# Editing a minibinder against a Maf-like protein

The target is a Maf-like protein from Alphaproteobacteria.

Target sequence: MNKPLILASKSPVRAKILRDAGLSFEVKASAMDEQPIKDHCLAQDQPDLLAIAPALAREKALAISHDWPGSYVIGADQTLIHDQTLLSKAADESSLRQQLLSLRGQTHHLHSAVALTFDGAILWQWD

Starting binder: RTFTWPEDIDIDVDIRLYNDDGYYDFDVDDYDSFDLYVRFNDDASVYFYISEDIVYIDPSDNVSEELLEIAKDIFDIVFLKN

Modelled complex:
């Protein structure tokens, strides 16, 4: 008997990626506030911007895993890093356009992370 | 992934998000599907439509491989970035 699989994201894009890979799962997402996690990572003596997406992926999966023990839970996140700075999601189309135009002639990094939990414990993570 | 974009391109985006009640502005957190249009230099364009069941990507005939990769990067920035 296979245990249930939950995607801890309401993102249609992430769901489609997983379904194209042949996975069957239910979608759930908590109303977890992500800013304290980002703030904690940024407050370290030597902040590691590459650690933010893995931390968010883990915390998203753990939040759902606590509510649904006995299920596997996938958490995921991605960060945009430019000029040693974490760029936040744009608030509207105008701000997005300005952000995109600021990346011209420049180099940026998209850092993706995935975490798998079961019964409140991290089983696997990748970034 | 690391990306370097050319300096002298003009980029415009148009985004619409949809749920059961209709469509919303760019900033809603709860959507069932979306349209993304990316236009370069007021000319070449790439259209994305994404829902849980359907992925549709339609580049115009004059989209180079480089521009297509930039459009996909923009898609990731918009919809996969936290």
């Amino acid at each position: 008997m296979n245990k249930p699989l939950i995607l801890a994201s309401k993102s249609p894009v992430r769901a489609k990626i997983l379904r194209d890979a042949g996975l069957s799962f239910e979608v759930k997402a908590s109303a977890m506030d992500e800013q304290p996690i980002k703030d904690h990572c940024l407050a370290q003596d030597q902040p590691d911007l590459l650690a933010i997406a893995p931390a968010l992926a883990r915390e998203k999966a753990l939040a759902i895993s606590h509510d649904w023990p006995g299920s596997y839970v996938i958490g995921a996140d991605q960060t945009l890093i430019h000029d040693q700075t974490l760029l936040s999601k744009a608030a509207d189309e105008s701000s997005l356009r300005q952000q995109l135009l600021s990346l011209r002639g420049q180099t940026h990094h998209l850092h993706s992370a995935v975490a798998l939990t079961f019964d409140g414990a991290i089983l696997w993570q990748w970034d | 992934r690391t990306f370097t974009w050319p300096e002298d391109i003009d980029i415009d985006v148009d985004i619409r998000l949809y749920n059961d009640d209709g469509y919303y502005d760019f900033d809603v957190d709860d959507y069932d599907s979306f349209d993304l249009y990316v236009r370069f230099n007021d000319d070449a364009s790439v259209y994305f439509y994404i829902s849980e069941d359907i992925v549709y990507i339609d580049p115009s005939d004059n989209v180079s491989e480089e521009l297509l990769e930039i459009a996909k990067d923009i898609f990731d920035i918009v919809f996969l970035k936290n």

All structures and outcomes here come from computation, not from measurement.

## 1. I9A/D73E

In the starting binder, our template, loop residue I9 lies against target R104 and hydrogen-bonds to it through the backbone; helix residue D73 bonds to target H108. The variant is predicted to bind much more weakly. Both bonds survive, but A9 no longer packs against R104, and binder P6 loses its bond to target G105. Shortening I9 may loosen the loop, though E73 could also contribute.

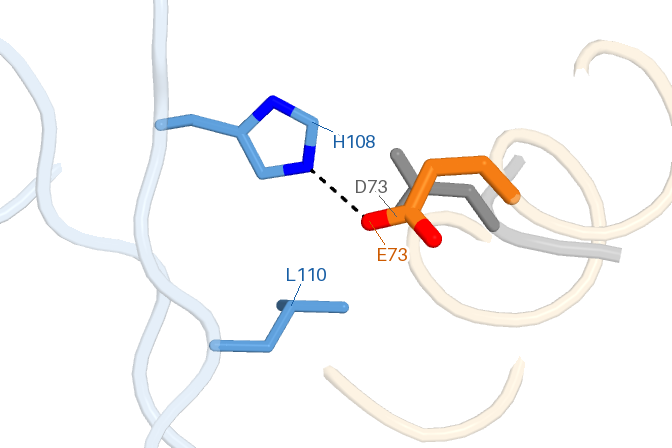
D73E beside target H108 and L110, with the old side chain gray, the new one orange and target residues blue. Each close-up shows one of several predicted models, with close polar atoms joined by dashes; a bond that most other predictions lack is treated as absent in the text.

## 2. D32H/D76E/L80Q

Binder D32 grazes target P12, the backbone of helix residue D76 bonds to target Q78, and tail residue L80 rests on target V13 and R14. Predicted binding is essentially unchanged, so the template stays. E76 reaches target L110 and Q80 keeps a backbone bond to R14, suggesting that binder position 80 need not be hydrophobic.

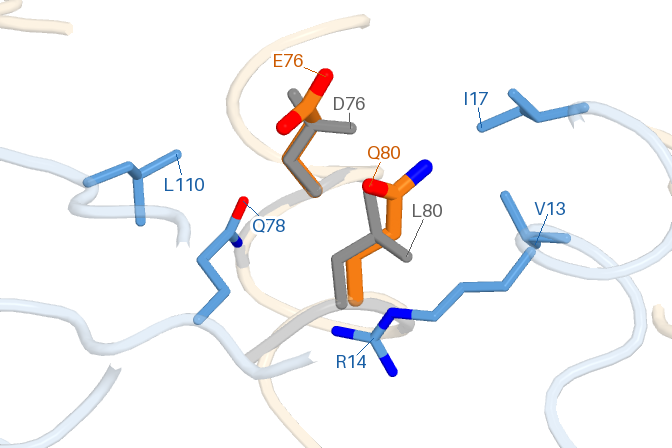
L80Q and D76E with target V13, R14, Q78 and L110.

## 3. D32N/L80I

Binder D32, at the edge of target P12, loses its charge, while the leucine against target V13 and R14 becomes its isomer. This makes little difference to predicted binding and is not kept. I80 retains the V13 contact and backbone bond to R14 and adds target Q78, consistent with a conservative exchange.

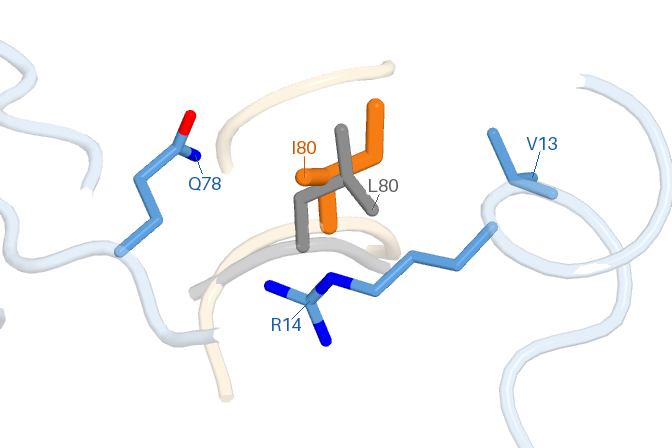
L80I among target V13, R14 and Q78.

## 4. V13I/D76K/I77F

Binder V13, on the second strand, touches target L96 and L100. In the helix, D76 bonds to target Q78 and I77 sits among target L80, L100 and L110. Together the edits are predicted to impair binding severely. No reliable placement emerges, so there are no new contacts to read. Larger side chains may overfill this leucine patch, but the charge reversal is also a suspect.

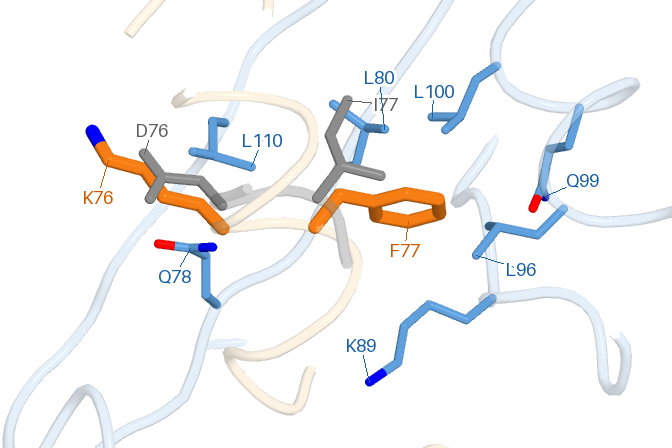
I77F and D76K with target Q78, L80, L100 and L110.

## 5. E7V/F26L

Both sites are in binder loops: E7 touches target G105, and F26 spreads over target A90 through E93, plus L96. The variant is predicted to bind about as well as the template, which stays. V7 still meets G105, while L26 keeps only D92. The ring's broad footprint appears dispensable here.

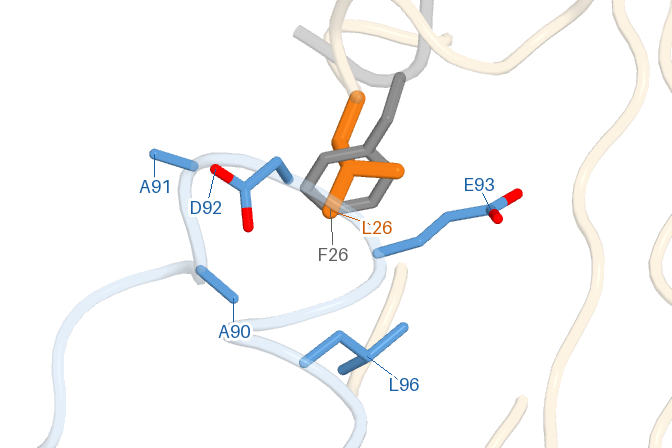
F26L beside target A90 through E93 and L96.

## 6. F26H/I77H

Histidines replace binder F26, on the target surface around D92, and I77, in the target's leucine patch. Predicted binding is far weaker, and the complex cannot be modelled with confidence. Burying a polar ring among leucines is a plausible cost, although the two edits are not separated.

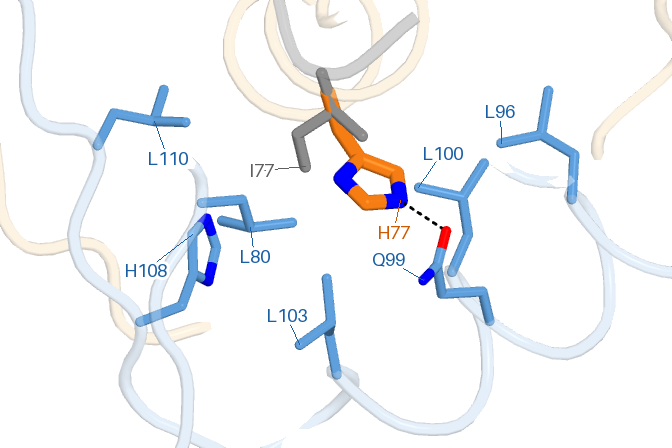
I77H with target L80, L96, L100, L103 and L110.

## 7. F3L/D27E/Y31Q

On the binder's first strand, F3 covers target H108 and L110. Loop residue D27 skims target A91, and Y31 leans on target P12. These edits are predicted to impair binding. L3 keeps only its backbone pairing with H108 and Q31 largely leaves P12, while E27 settles against A91. Losing the aromatic packing probably outweighs that gain.

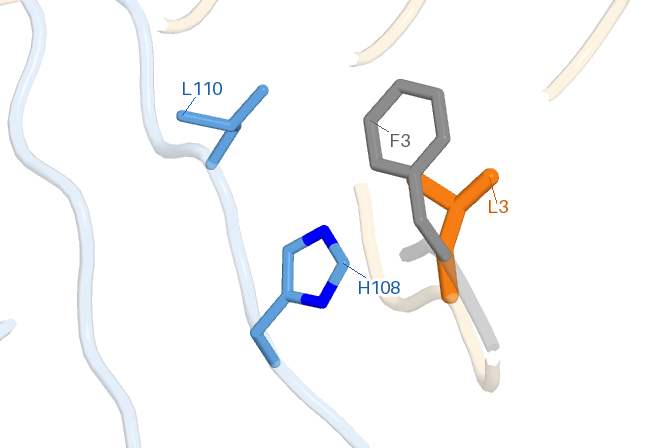
F3L next to target H108 and L110.

## 8. E7F/F26Y/L80T

In the template, E7 meets target G105, F26 covers the target surface around D92, and L80 touches target V13 and R14. The variant is predicted to bind far more weakly. Without a trustworthy bound structure, the cause stays open. Each position has tolerated another replacement, but that tolerance does not extend to this combination.

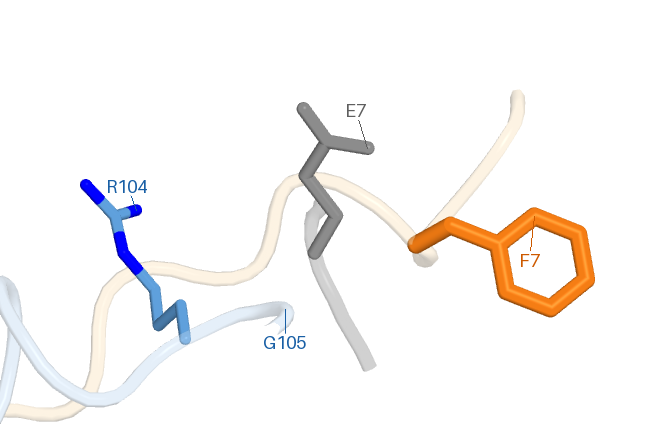
E7F near target R104 and G105, with the variant laid onto the template's pose.

## 9. E7K/D12M

Binder E7 lies against target G105, and D12, on the second strand, forms a salt bridge with target R97. A large loss of binding is predicted, with no dependable placement. Methionine cannot make that bridge, and lysine would bring positive charge near target R104, so this basic surface may be a poor match for either edit.

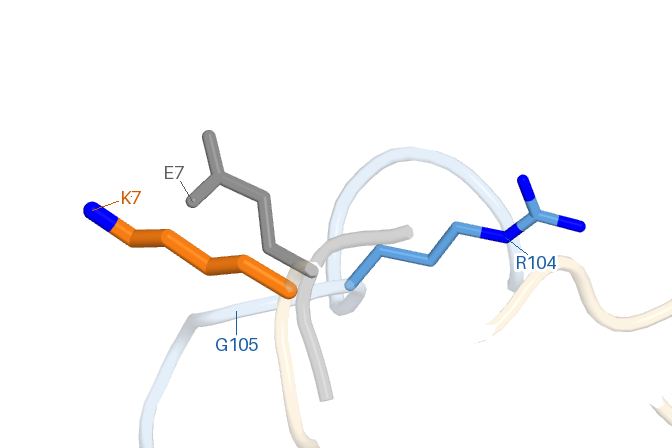
E7K beside target R104 and G105.

## 10. E7A/V55S/L80F

Binder E7 contacts target G105, strand residue V55 contacts target K16, and L80 contacts target V13 and R14. Predicted binding holds about level, and the template is retained. A7 and S55 only brush their neighbors, F80 shifts to target Q78, and binder E52 picks up target A15. The original contacts seem either minor or replaceable.

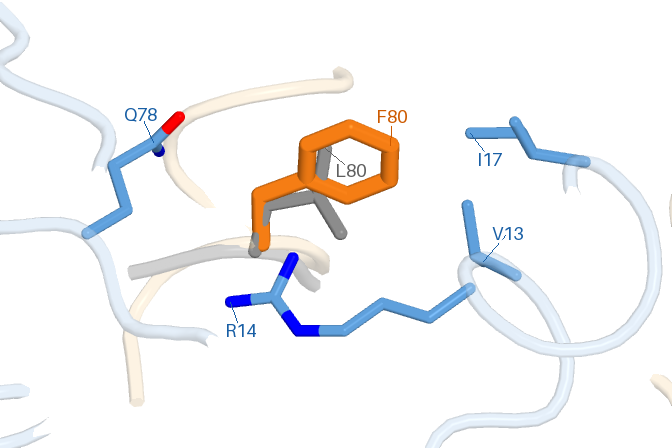
L80F with target V13, R14, I17 and Q78.

## 11. T2Q/Y31W/N82M

Binder T2 hydrogen-bonds to target H109, Y31 rests on target P12, and terminal N82 bonds to target E34, K38, D77 and Q78. No appreciable change in binding is predicted, and the edits are set aside. Q2 lies along target T107 and H109, W31 covers target P12 and V13, and M82 merely grazes target K89. Either the terminal polar network is worth little or the new packing offsets its loss.

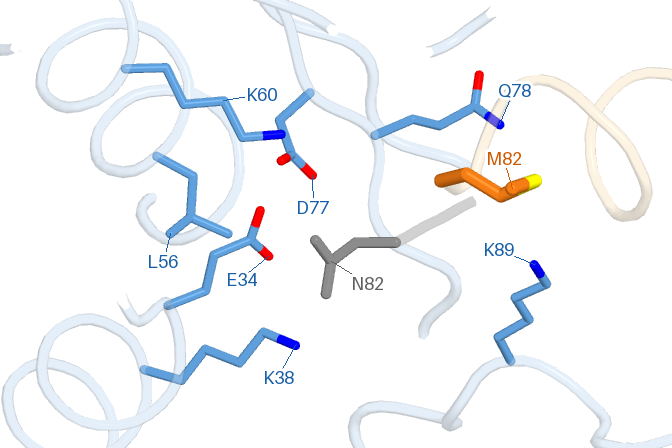
N82M with target E34, K38, D77, Q78 and K89.

## 12. V13E/I15F/N82L

On the binder's second strand, V13 touches target L96 and L100, and the I15 backbone bonds to target E93; N82 makes the terminal polar network. The variant is predicted to bind more weakly. E13 leaves the leucines and F15 takes them over, L82 meets target K89, and the bridge from binder D12 to target R97 disappears. A charge facing a hydrophobic surface may force the strand to rearrange.

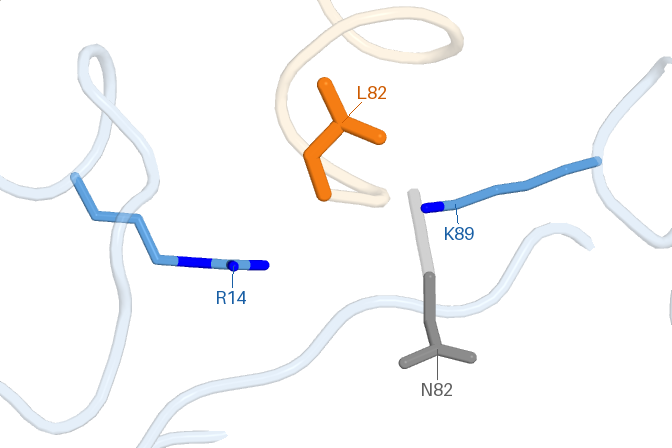
N82L near target R14 and K89, with the old binder laid onto the new pose.

## 13. F3S/W5L/E52M

Binder F3 covers target H108 and L110, W5 nestles among target L100, L103, R104 and H108, and loop residue E52 pairs with target R19. The combination is predicted to impair binding greatly. S3 loses L110, L5 loses L100 and R104, and M52 trades the salt bridge for target P12 and A15. The smaller side chains likely anchor the first strand poorly, though the lost bridge may matter too.

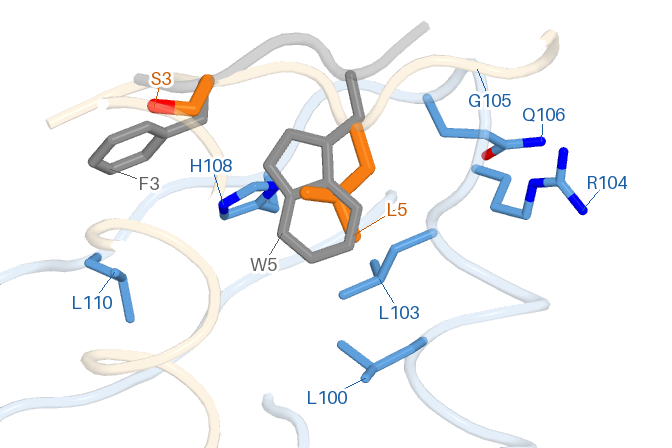
W5L and F3S against target L100, L103, R104, H108 and L110.

## 14. P6Y/F79M

Binder P6, just past the first strand, makes a backbone bond to target G105; helix residue F79 lightly contacts target S11 and V13. Much weaker binding is predicted. Y6 loses that bond, M79 only skims target P12, and binder Y31 and F34 come away from target P12 and V13. Proline's rigidity may hold the loop in a useful shape.

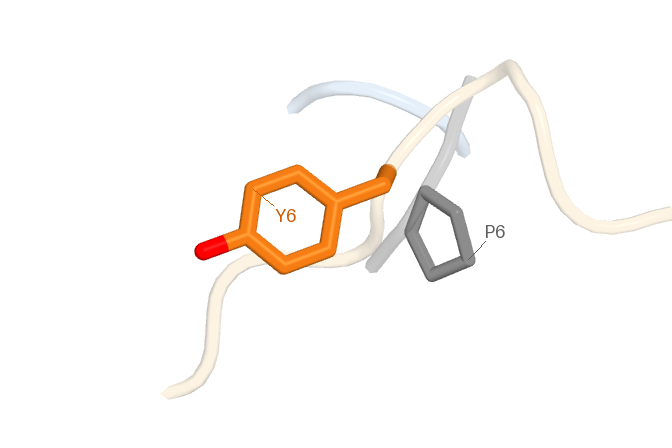
P6Y, with no target residue close enough to be drawn.

## 15. P6D/L80I

The edits replace binder P6, bonded to target G105, and binder L80, against target V13 and R14. This variant is predicted to bind much more weakly. The G105 bond goes again, and I80 moves onto target L80. Because L80I is tolerated in variant 3, losing the proline is the likelier cause.

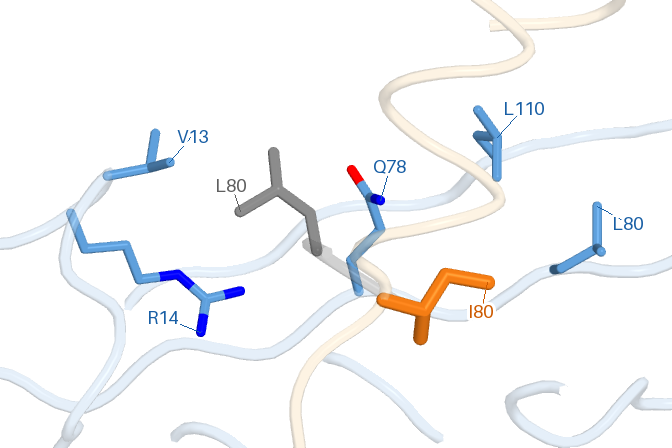
Binder edit L80I with target V13, R14, Q78, L80 and L110.

## 16. I11V/F34M

Both are binder strand residues: I11 rests on target L101, and F34 on target V13. The pair is predicted to impair binding. Neither replacement keeps a consistent contact with the target. Valine probably lacks the reach, and flexible methionine may be a poor substitute for a flat ring.

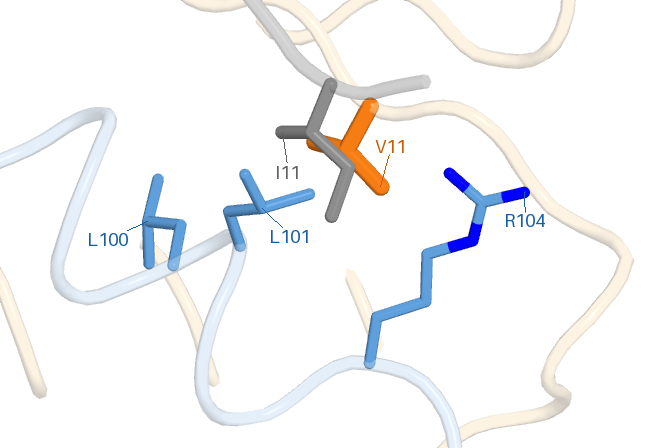
I11V near target L100, L101 and R104.

## 17. I15V/D53Y

Binder I15 bonds through its backbone to target E93, and loop residue D53 just reaches target K16. The edits are predicted to improve binding, and this variant becomes the template. V15 keeps the bond, and Y53 remains peripheral. Elsewhere, binder I11, F34 and E52 gain packing with target L100, P12 and A15, respectively, while binder N82 sheds hydrogen bonds. The binder may sit better overall, but contacts at the edited sites do not explain the gain.

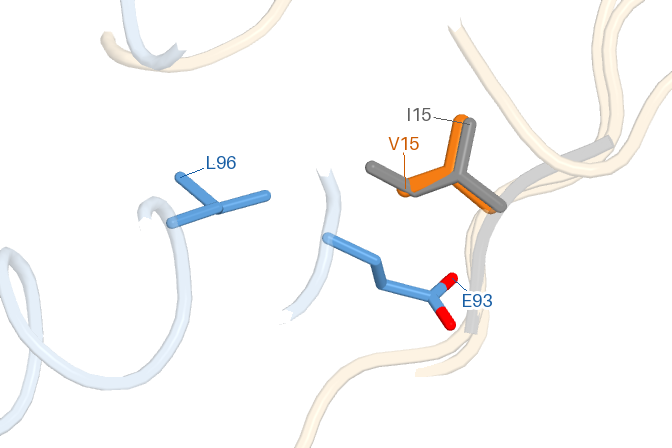
I15V beside target E93 and L96.

## 18. F3L/V15N/L80T

In the new template, F3 lies on target H108, V15 bonds to target E93, and L80 touches target V13 and R14. Predicted binding falls sharply. Yet L3 and N15 keep their partners, and T80 bonds to R14, so the contacts explain little. F3L and L80T each recur from variants predicted to bind more weakly, and asparagine is a poorer strand former than valine; any could contribute.

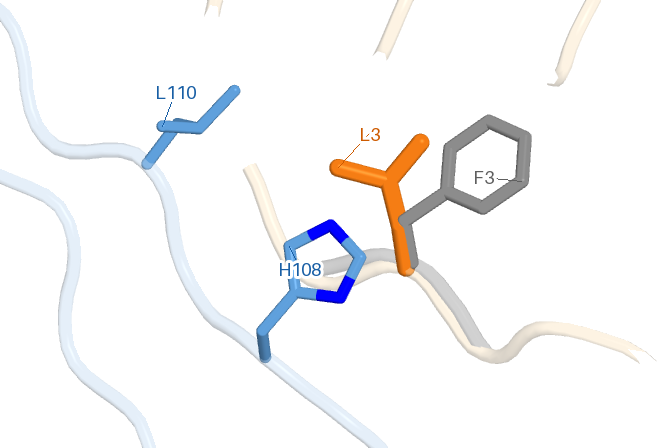
F3L with target H108 and L110.

## 19. D14K/L80G/N82S

On the second strand, binder D14 sits near the like-charged target E93. In the tail, L80 rests on target V13 and R14, while N82 hardly engages target D77 and Q78. The variant is predicted to bind more tightly and becomes the template. K14 forms a salt bridge with E93, and binder D10, I11 and V13 gain contacts with target R97. The G80 backbone bonds to R14, and S82 reaches target S9 and S11. Turning repulsion into attraction is an appealing explanation, but a more flexible tail may share the credit.

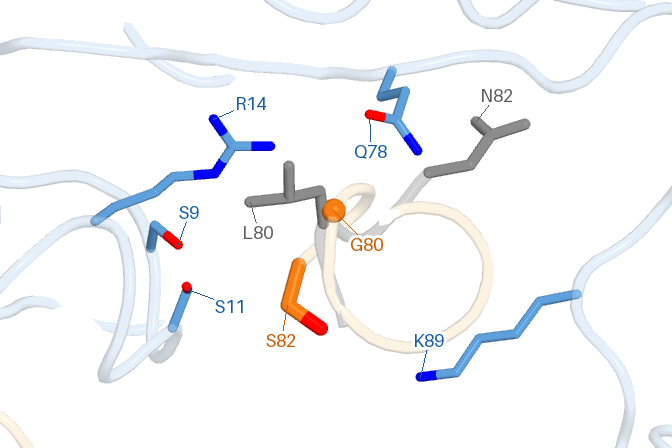
N82S and L80G near target S9, S11 and R14, with the old binder laid onto the new pose.

## What this target wants from a binder

The best design overall is variant 19, which carries D14K/I15V/D53Y/L80G/N82S relative to the start and has a confidently modelled interface.

Final binder: RTFTWPEDIDIDVKVRLYNDDGYYDFDVDDYDSFDLYVRFNDDASVYFYISEYIVYIDPSDNVSEELLEIAKDIFDIVFGKS

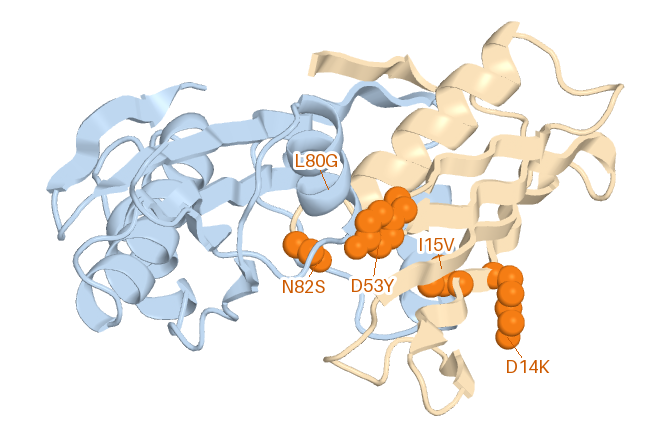
The whole final complex, with the target pale blue, the binder pale orange and side chains that differ from the start as orange spheres.

The predictions favor a binder strand paired with target G105 through L110, carrying aromatic F3 and W5 and followed by P6. They also favor aliphatic side chains at binder 11, 13 and 77 against the target's leucines, and rings at binder 31 and 34 over target P12 and V13.

Around that core, complementary charges appear useful: acidic binder D10 and D12 facing target R97, and basic K14 facing target E93. The binder's tail accepts more variety, with small residues at 80 and 82 in the best design. Binder V15 and Y53 are favored as a pair, for unclear reasons.

The predictions argue against shrinking the binder's aromatic anchors or I11, replacing P6, removing the D12 charge, putting a charge at 13, or putting a ring at 77. Because every variant combines edits, each of these preferences remains an inference.